Substitutions in a minibinder against dUTP diphosphatase

The surface this binder covers on dUTP diphosphatase, the enzyme that hydrolyzes dUTP, is made of short strands and their neighboring loops. It mixes aromatic rings, prolines and aliphatic side chains with a few polar and charged groups.

Target sequence: MADEAIYVHLLGSWAIMPQQQGFSNLYVLFSPENFVIPPRGVLLVSLQLSMDIPQGYLGRLFSLSDMNVRGVFVGAQDIQPSTWWEMSVVLFNHSDEFFYGFRGQPVACLLLERVIYPCLHRASLV

Starting sequence of the 64-residue binder: SDSEDEKEMRKLAKEIEKEYRKALKDGDDETAVELIKQLNGPHSTQLVVFYFANLGKYRAPKLN

Predicted starting complex, target first:
Amino acid sequence: MADEAIYVHLLGSWAIMPQQQGFSNLYVLFSPENFVIPPRGVLLVSLQLSMDIPQGYLGRLFSLSDMNVRGVFVGAQDIQPSTWWEMSVVLFNHSDEFFYGFRGQPVACLLLERVIYPCLHRASLV
Amino acid sequence: SDSEDEKEMRKLAKEIEKEYRKALKDGDDETAVELIKQLNGPHSTQLVVFYFANLGKYRAPKLN
């Protein structure tokens, strides 16, 4: 039985290793820097790292409930296998207050899902 | 040190919040963006996009 792995490349000295929740398919992502999201604003927070997920899987970013209660939501983002680009998290502030995030702030949860890529076929009439 | 960094950031940010809200009232989006960049530091690749919920409408950023 071969173990599958996510390979994480830390691209800056401030980057923080994602934290797997137990032995689950959930991984908490942390901001390497302080950030401020203005009221009704959107901010792209760089994680200063990349994650190479195994083939046959899709990574999806989800909001954290603690941030949702404060009005902050993650935008829909996907991570494909063999993508080596720096990861960033899109954060929407739907409140009328400034949101203050600090280095080490959890900002998103990554969920891995096994996926298939079926071809499209045009259905025949009748 | 993390708790003290948080207090310092909140203190600094309050000085900028008033200027930011004034810039938005004046329609000076460029100043508002620059103020937010000051709060987020020079090493950020962060994108600042403003959504204005006016009459239930969103203004999405243009993609080129």

Nothing here is measured: all structures and binding effects are computational predictions. Each trial makes substitutions in the running best and is compared with it. At first that is the starting design, which cannot be placed reliably on the target.

1. The first trial makes p.Arg10Lys in the binder's first helix, where the arginine has no assignable contacts. In the prediction, the variant seems to bind about as strongly as the running best. One long, positive side chain replaces another, the placement stays uncertain, and Arg10 remains.

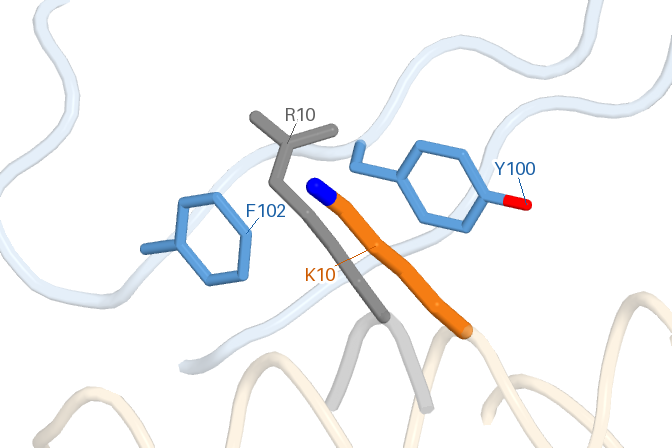
Close-up of p.Arg10Lys with target Tyr100 and Phe102, showing the old side chain in gray, the new one in orange and target residues in blue. These views use one predicted model apiece and draw its polar contacts as dashes; the description keeps to bonds found in a majority of the models.

2. This trial combines p.Glu6Ser and p.Arg10Tyr in the first helix, p.Ile36Tyr in the second helix and p.Tyr51His in the first strand. None of the old residues has a known partner. The predicted outcome is a destabilized complex, so the set is dropped. With the pose still unresolved, contacts cannot say why.

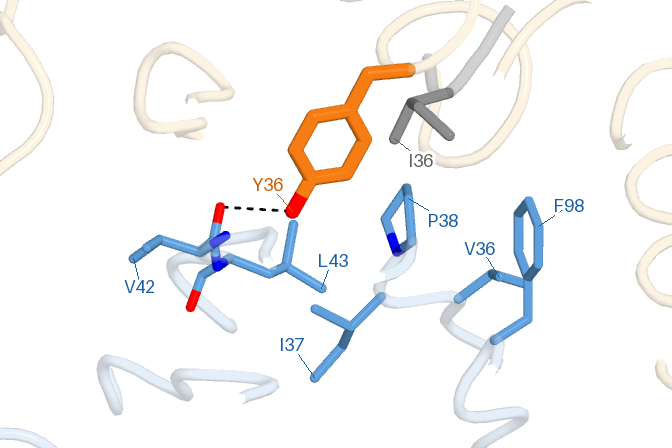
Position of p.Ile36Tyr, with target residues including Val36, Pro38 and Phe98.

3. Next come p.Glu6Lys, p.Met9Glu and p.Tyr20Ile in the first helix and p.Thr45Ser in a loop, again at positions without established contacts. Under these substitutions, the interface is expected to become weaker, and they are discarded. Losing a methionine and an aromatic ring could cost nonpolar surface, but there is no dependable pose to check this against.

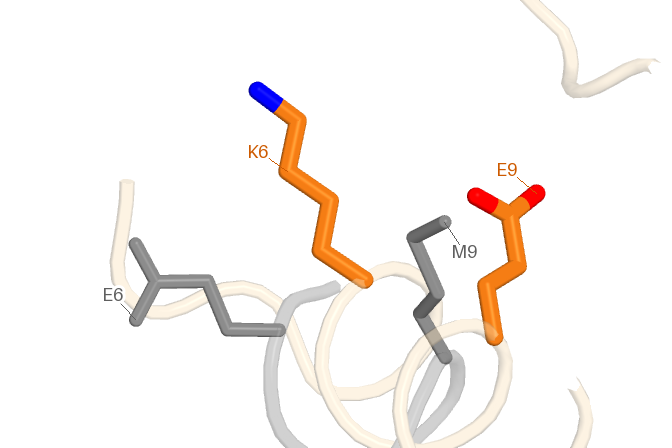
View of p.Met9Glu and p.Glu6Lys, with the old binder laid onto the new pose and no target residue close enough to draw.

4. Here p.Arg10Tyr is tried alone, replacing the unplaced arginine with a ring. It is predicted to be a neutral change for binding and is not kept. The pose remains uncertain. This suggests that the loss in trial 2 involves the other substitutions, alone or combined with this one.

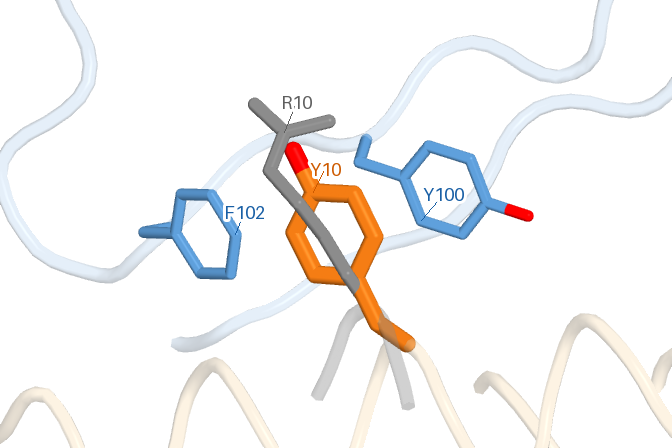
Close-up of p.Arg10Tyr with target Tyr100 and Phe102.

5. Near the start of the first helix, p.Asp5Asn removes a negative charge that has no identified partner. The computed binding verdict is steady. The similarly shaped amide does nothing to settle the placement, and Asp5 stays.

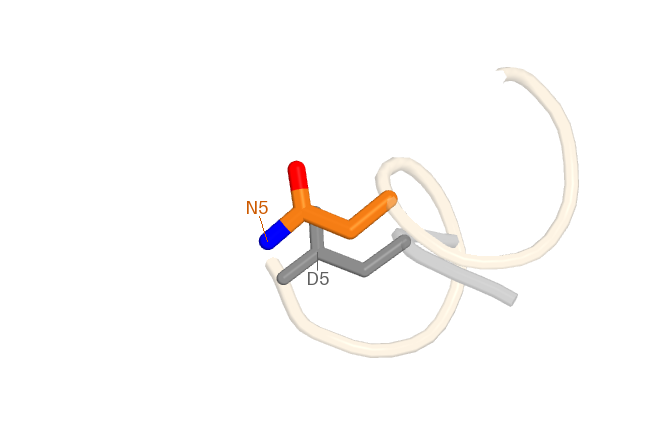
View of p.Asp5Asn, with no target residue close enough to draw.

6. This trial joins p.Glu6Leu in the first helix, p.Asn40Phe and p.Gln46Arg in the loop after the second helix, and p.Val49Leu in the first strand. The original contacts are unknown. The combination is predicted to disfavor binding and is set aside. No trustworthy pose emerges, and no one substitution can be blamed.

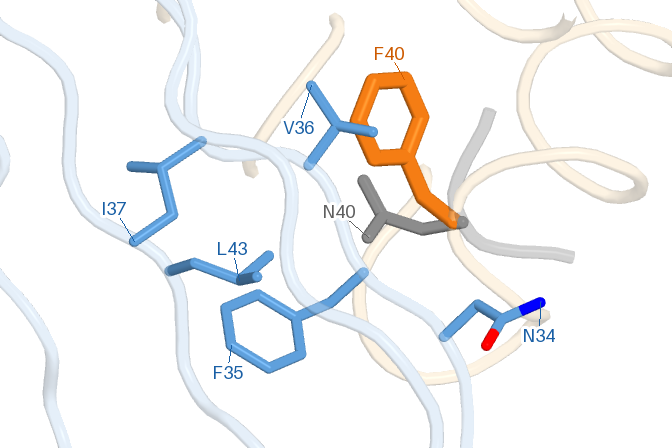
Position of p.Asn40Phe, with target residues including Phe35, Val36 and Leu43.

7. The first helix takes p.Arg10Glu and p.Ala13Ser, and the first strand p.Val49Met, all at sites with undefined contacts. The modelled variant appears to bind less strongly than the running best and is dropped. Valine suits strands, so replacing it may hurt here and in trial 6, but neither trial isolates it or yields a reliable pose.

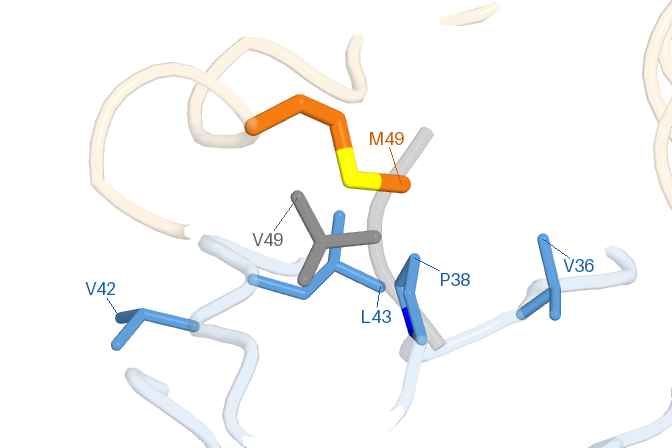
View of p.Val49Met with target Val36, Pro38, Val42 and Leu43, with the old binder laid onto the new pose.

8. Now p.Glu6Met in the first helix accompanies p.Asn40His and p.His43Tyr in the loop and p.Val48Leu in the first strand. No partners can be given for the old residues. The computed outcome is a less stable complex, and the starting design remains the running best. The placement is too uncertain to offer an explanation.

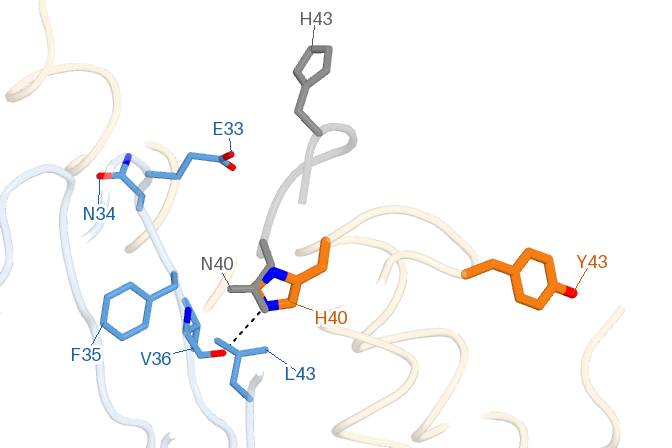
Close-up of p.Asn40His and p.His43Tyr, with target residues including Glu33, Phe35 and Val36.

9. This trial brings p.Glu6Gln and p.Arg10Leu to the first helix and p.Gly41Ser and p.Gln46Ser to the loop, once more without known contacts. The interface is predicted to become stronger, and this is the new running best. A credible pose now appears. Binder Gln6 rests against target Phe102, and binder Leu10 against target Tyr100 and Phe102. Binder Ser41 hydrogen-bonds to target Glu33, while binder Ser46 grazes target Leu44. Uncharged side chains plausibly suit the aromatic patch better than glutamate and arginine, though the credit belongs to the whole set.

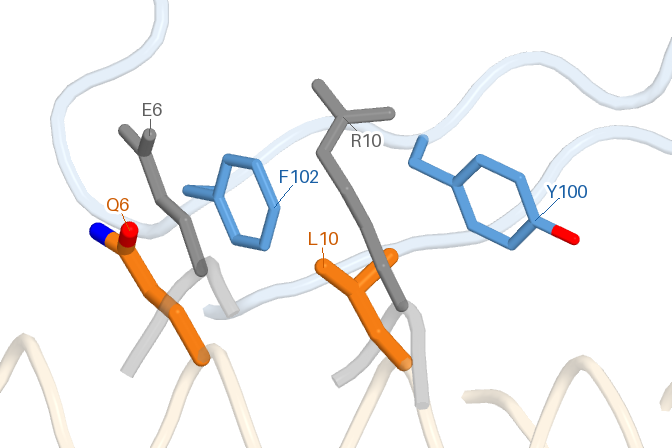
Close-up of p.Arg10Leu and p.Glu6Gln with target Tyr100 and Phe102.

10. The next set is p.Asn40Phe, p.Leu47Ile and p.Pro61Phe. Binder Asn40 lies against target Phe35, Val36 and Leu43 and hydrogen-bonds to the Val36 backbone. Binder Leu47 brushes target Val42, Leu43 and Leu44, while Pro61, in the second strand, has no lasting contact. The set is a predicted improvement for binding and is carried forward.

Phe40 gives up the hydrogen bond but offers the same nonpolar neighbors a ring. Ile47 sits against target Leu44 and forms a backbone hydrogen bond with it, as might suit a strand-favoring residue. Phe61 finds no steady partner. Elsewhere, binder Ser44 and Ser46 replace Ser41 in bonding to target Glu33, and binder Arg21 bonds to the backbone of target Asp96. Phe40 also appeared in the weaker variant of trial 6, so its company seems to matter.

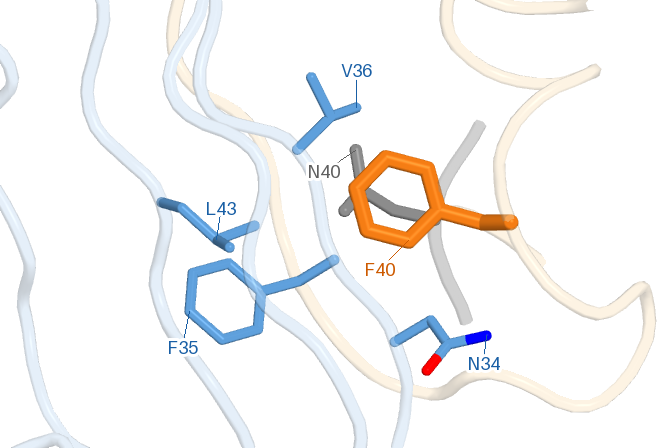
Close-up of p.Asn40Phe with target Asn34, Phe35, Val36 and Leu43.

11. In the first helix, p.Arg21Tyr replaces an arginine that hydrogen-bonds to the backbone of target Asp96 and leans on target Phe98. The computed verdict is worsened binding, so Arg21 stays. The tyrosine still meets Phe98 but lacks the hydrogen bond, and binder Tyr20 loses contact with target Pro38. In this setting, the ring apparently gains nothing to offset those losses.

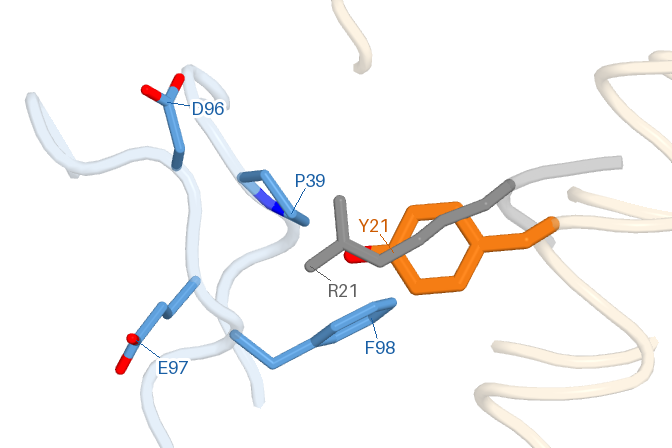
Close-up of p.Arg21Tyr with target Pro39, Asp96, Glu97 and Phe98.

12. This trial combines p.Leu10Tyr, p.Ala13Leu, p.Glu17Leu and p.Phe40Pro. The three old helix residues all touch target Tyr100, with Glu17 hydrogen-bonding to it. Leu10 also meets target Phe102, and Glu17 target Phe98. Binder Phe40 covers target Phe35, Val36 and Leu43. The set is predicted to disfavor binding strongly and is discarded. The variant can no longer be placed reliably. Crowding around Tyr100, the missing hydrogen bond and a proline in place of the ring could each contribute.

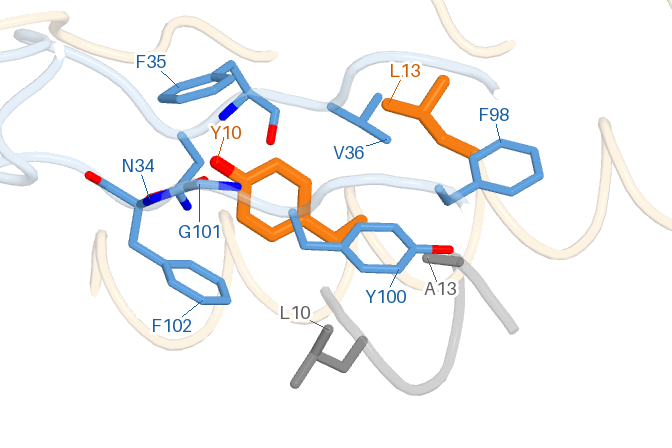
View of p.Leu10Tyr and p.Ala13Leu with target residues including Phe98, Tyr100 and Phe102, with the variant laid onto the earlier design's pose.

13. On its own, p.Ala13Gly removes a methyl group that touches target Tyr100. The variant is predicted to bind more strongly than the running best and takes its place. The backbone of binder Gly13 now hydrogen-bonds to Tyr100, and binder Met9 reaches target Val36. Glycine usually costs helix stability, but here it probably lets the tyrosine come closer, which also fits the losses in sets with serine or leucine at this position.

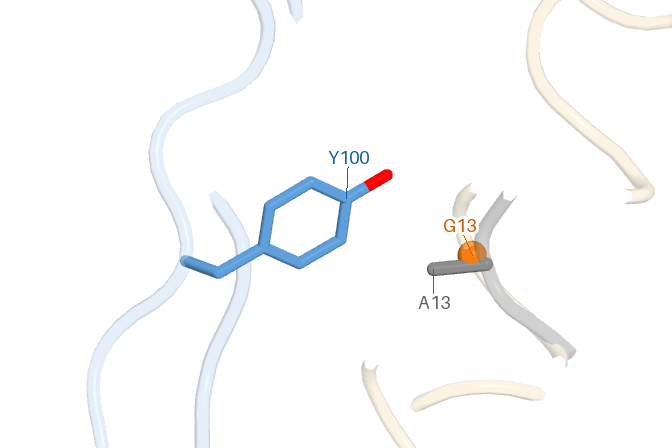
Close-up of p.Ala13Gly with target Tyr100.

14. The substitution p.Leu55Thr alters a binder loop residue with no persistent target contact. The predicted outcome is a stabilized complex, and it is kept. Thr55 has no steady partner either, although binder Met9 gains contact with target Tyr100, and binder Tyr51 with target Arg40. The effect may be indirect, since no contact at position 55 explains it.

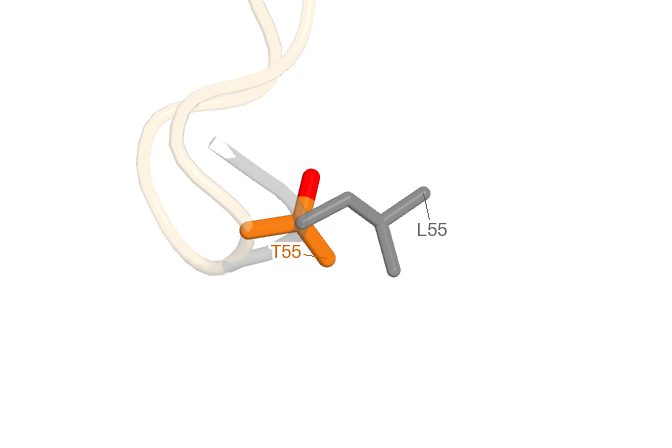
View of p.Leu55Thr, with no target residue close enough to draw.

15. Here p.Lys7Arg, p.Arg21Tyr, p.Thr45Lys and p.Ala53Pro come together. Binder Arg21 by now has a salt bridge to target Glu97 as well as its contacts with Asp96 and Phe98. Binder Thr45 skims target Ser46 and Glu86, while Lys7 and Ala53 make no regular contact. The interface is expected to become stronger, and the whole set is carried forward.

Tyr21 trades the polar links for a position against target Pro39 and Phe98, while the other new residues have no steady partners. Binder Asp5 gains a hydrogen bond to target Asn34 and binder Ile36 meets target Phe98, though Met9 loses its recent contacts. Reaching Pro39 may help the tyrosine, but given trial 11, any benefit probably depends on the surrounding substitutions.

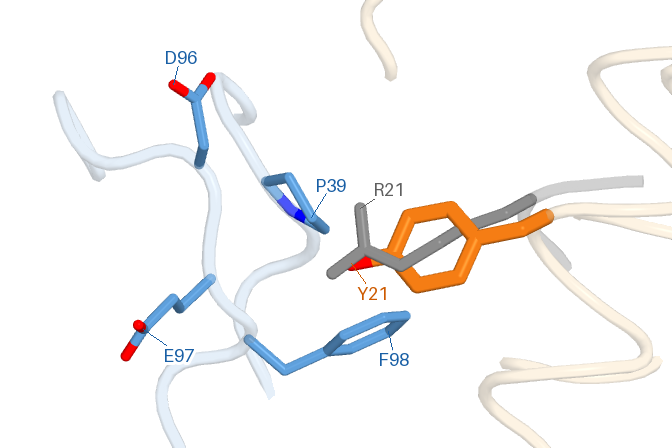
Close-up of p.Arg21Tyr with target Pro39, Asp96, Glu97 and Phe98.

16. The substitution p.His43Gly strips the side chain from a binder loop position with no sustained target contact. It is predicted to be neutral for binding, and His43 stays. Glycine makes no lasting contact either, so the interface seems to ask little of this side chain.

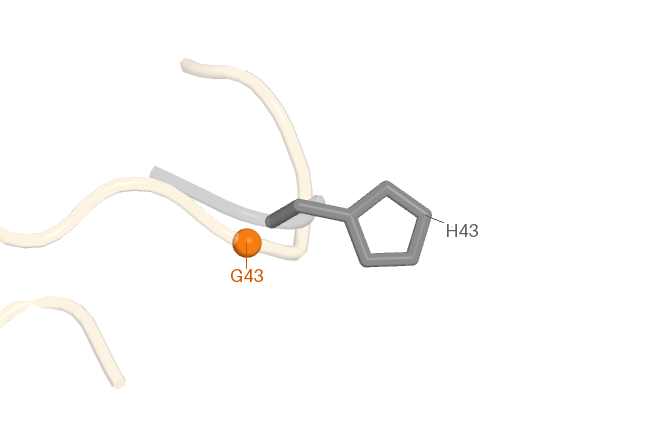
View of p.His43Gly, with no target residue close enough to draw.

17. In the second helix, p.Leu39Ala shortens a side chain that lies against target Val36. The computed verdict is greatly worsened binding, and Leu39 is retained. Alanine still touches Val36, while binder Asp5 loses its hydrogen bond to target Asn34. These contacts hardly explain so large a drop. Leucine's bulk may fill space at the interface or brace the binder's helices.

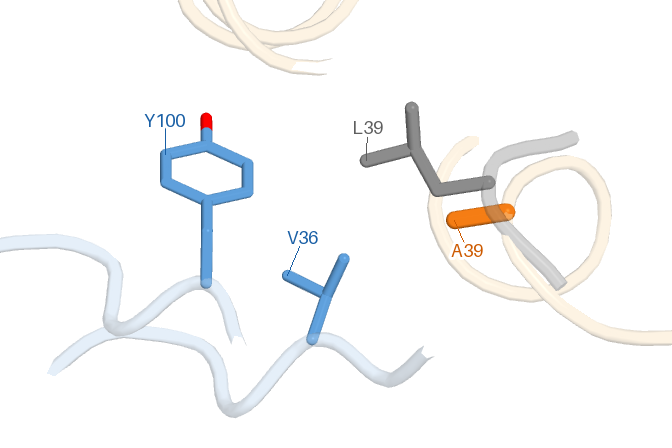
Close-up of p.Leu39Ala with target Val36 and Tyr100.

The best design overall comes from trial 15 and carries the substitutions of trials 9, 10, 13, 14 and 15. It has a confidently modelled interface and is predicted to bind far better than the start.

Final sequence: SDSEDQREMLKLGKEIEKEYYKALKDGDDETAVELIKQLFSPHSKSIVVFYFPNTGKYRAFKLN

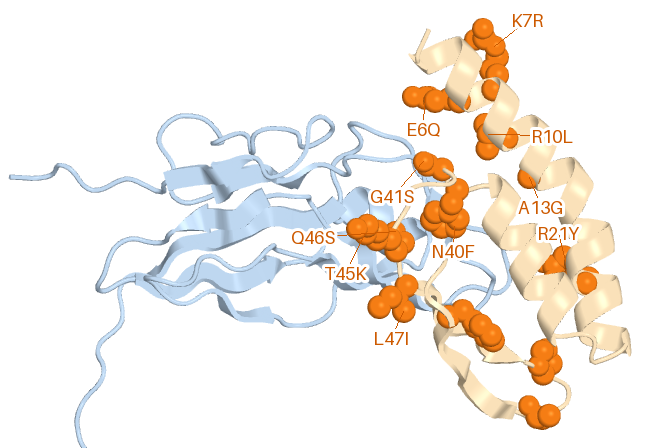
The whole final complex, with the target in pale blue, the binder in pale orange and side chains that differ from the start as orange spheres.

For this target, the predictions favor a helix laid along its Phe98, Tyr100 and Phe102. On the binder, that means uncharged Gln6, Met9 and Leu10, glycine at 13 to leave room, and Glu17 to hydrogen-bond to Tyr100. Rings at binder positions 20 and 21 cover target Pro38 and Pro39, though Tyr21 is favored only in combination.

They also favor nonpolar bulk at binder positions 39 and 40, against target Val36 and its neighbors, and small hydroxyl side chains at 44 and 46 for target Glu33. Binder Ile47 and Val49, both strand-friendly, pair their backbones with target Leu44 and Val42. Many of these preferences rest on grouped substitutions or modelled contacts alone. The clearest predicted thing to avoid is shrinking Leu39, followed, less certainly, by crowding target Tyr100 or replacing Phe40 with proline.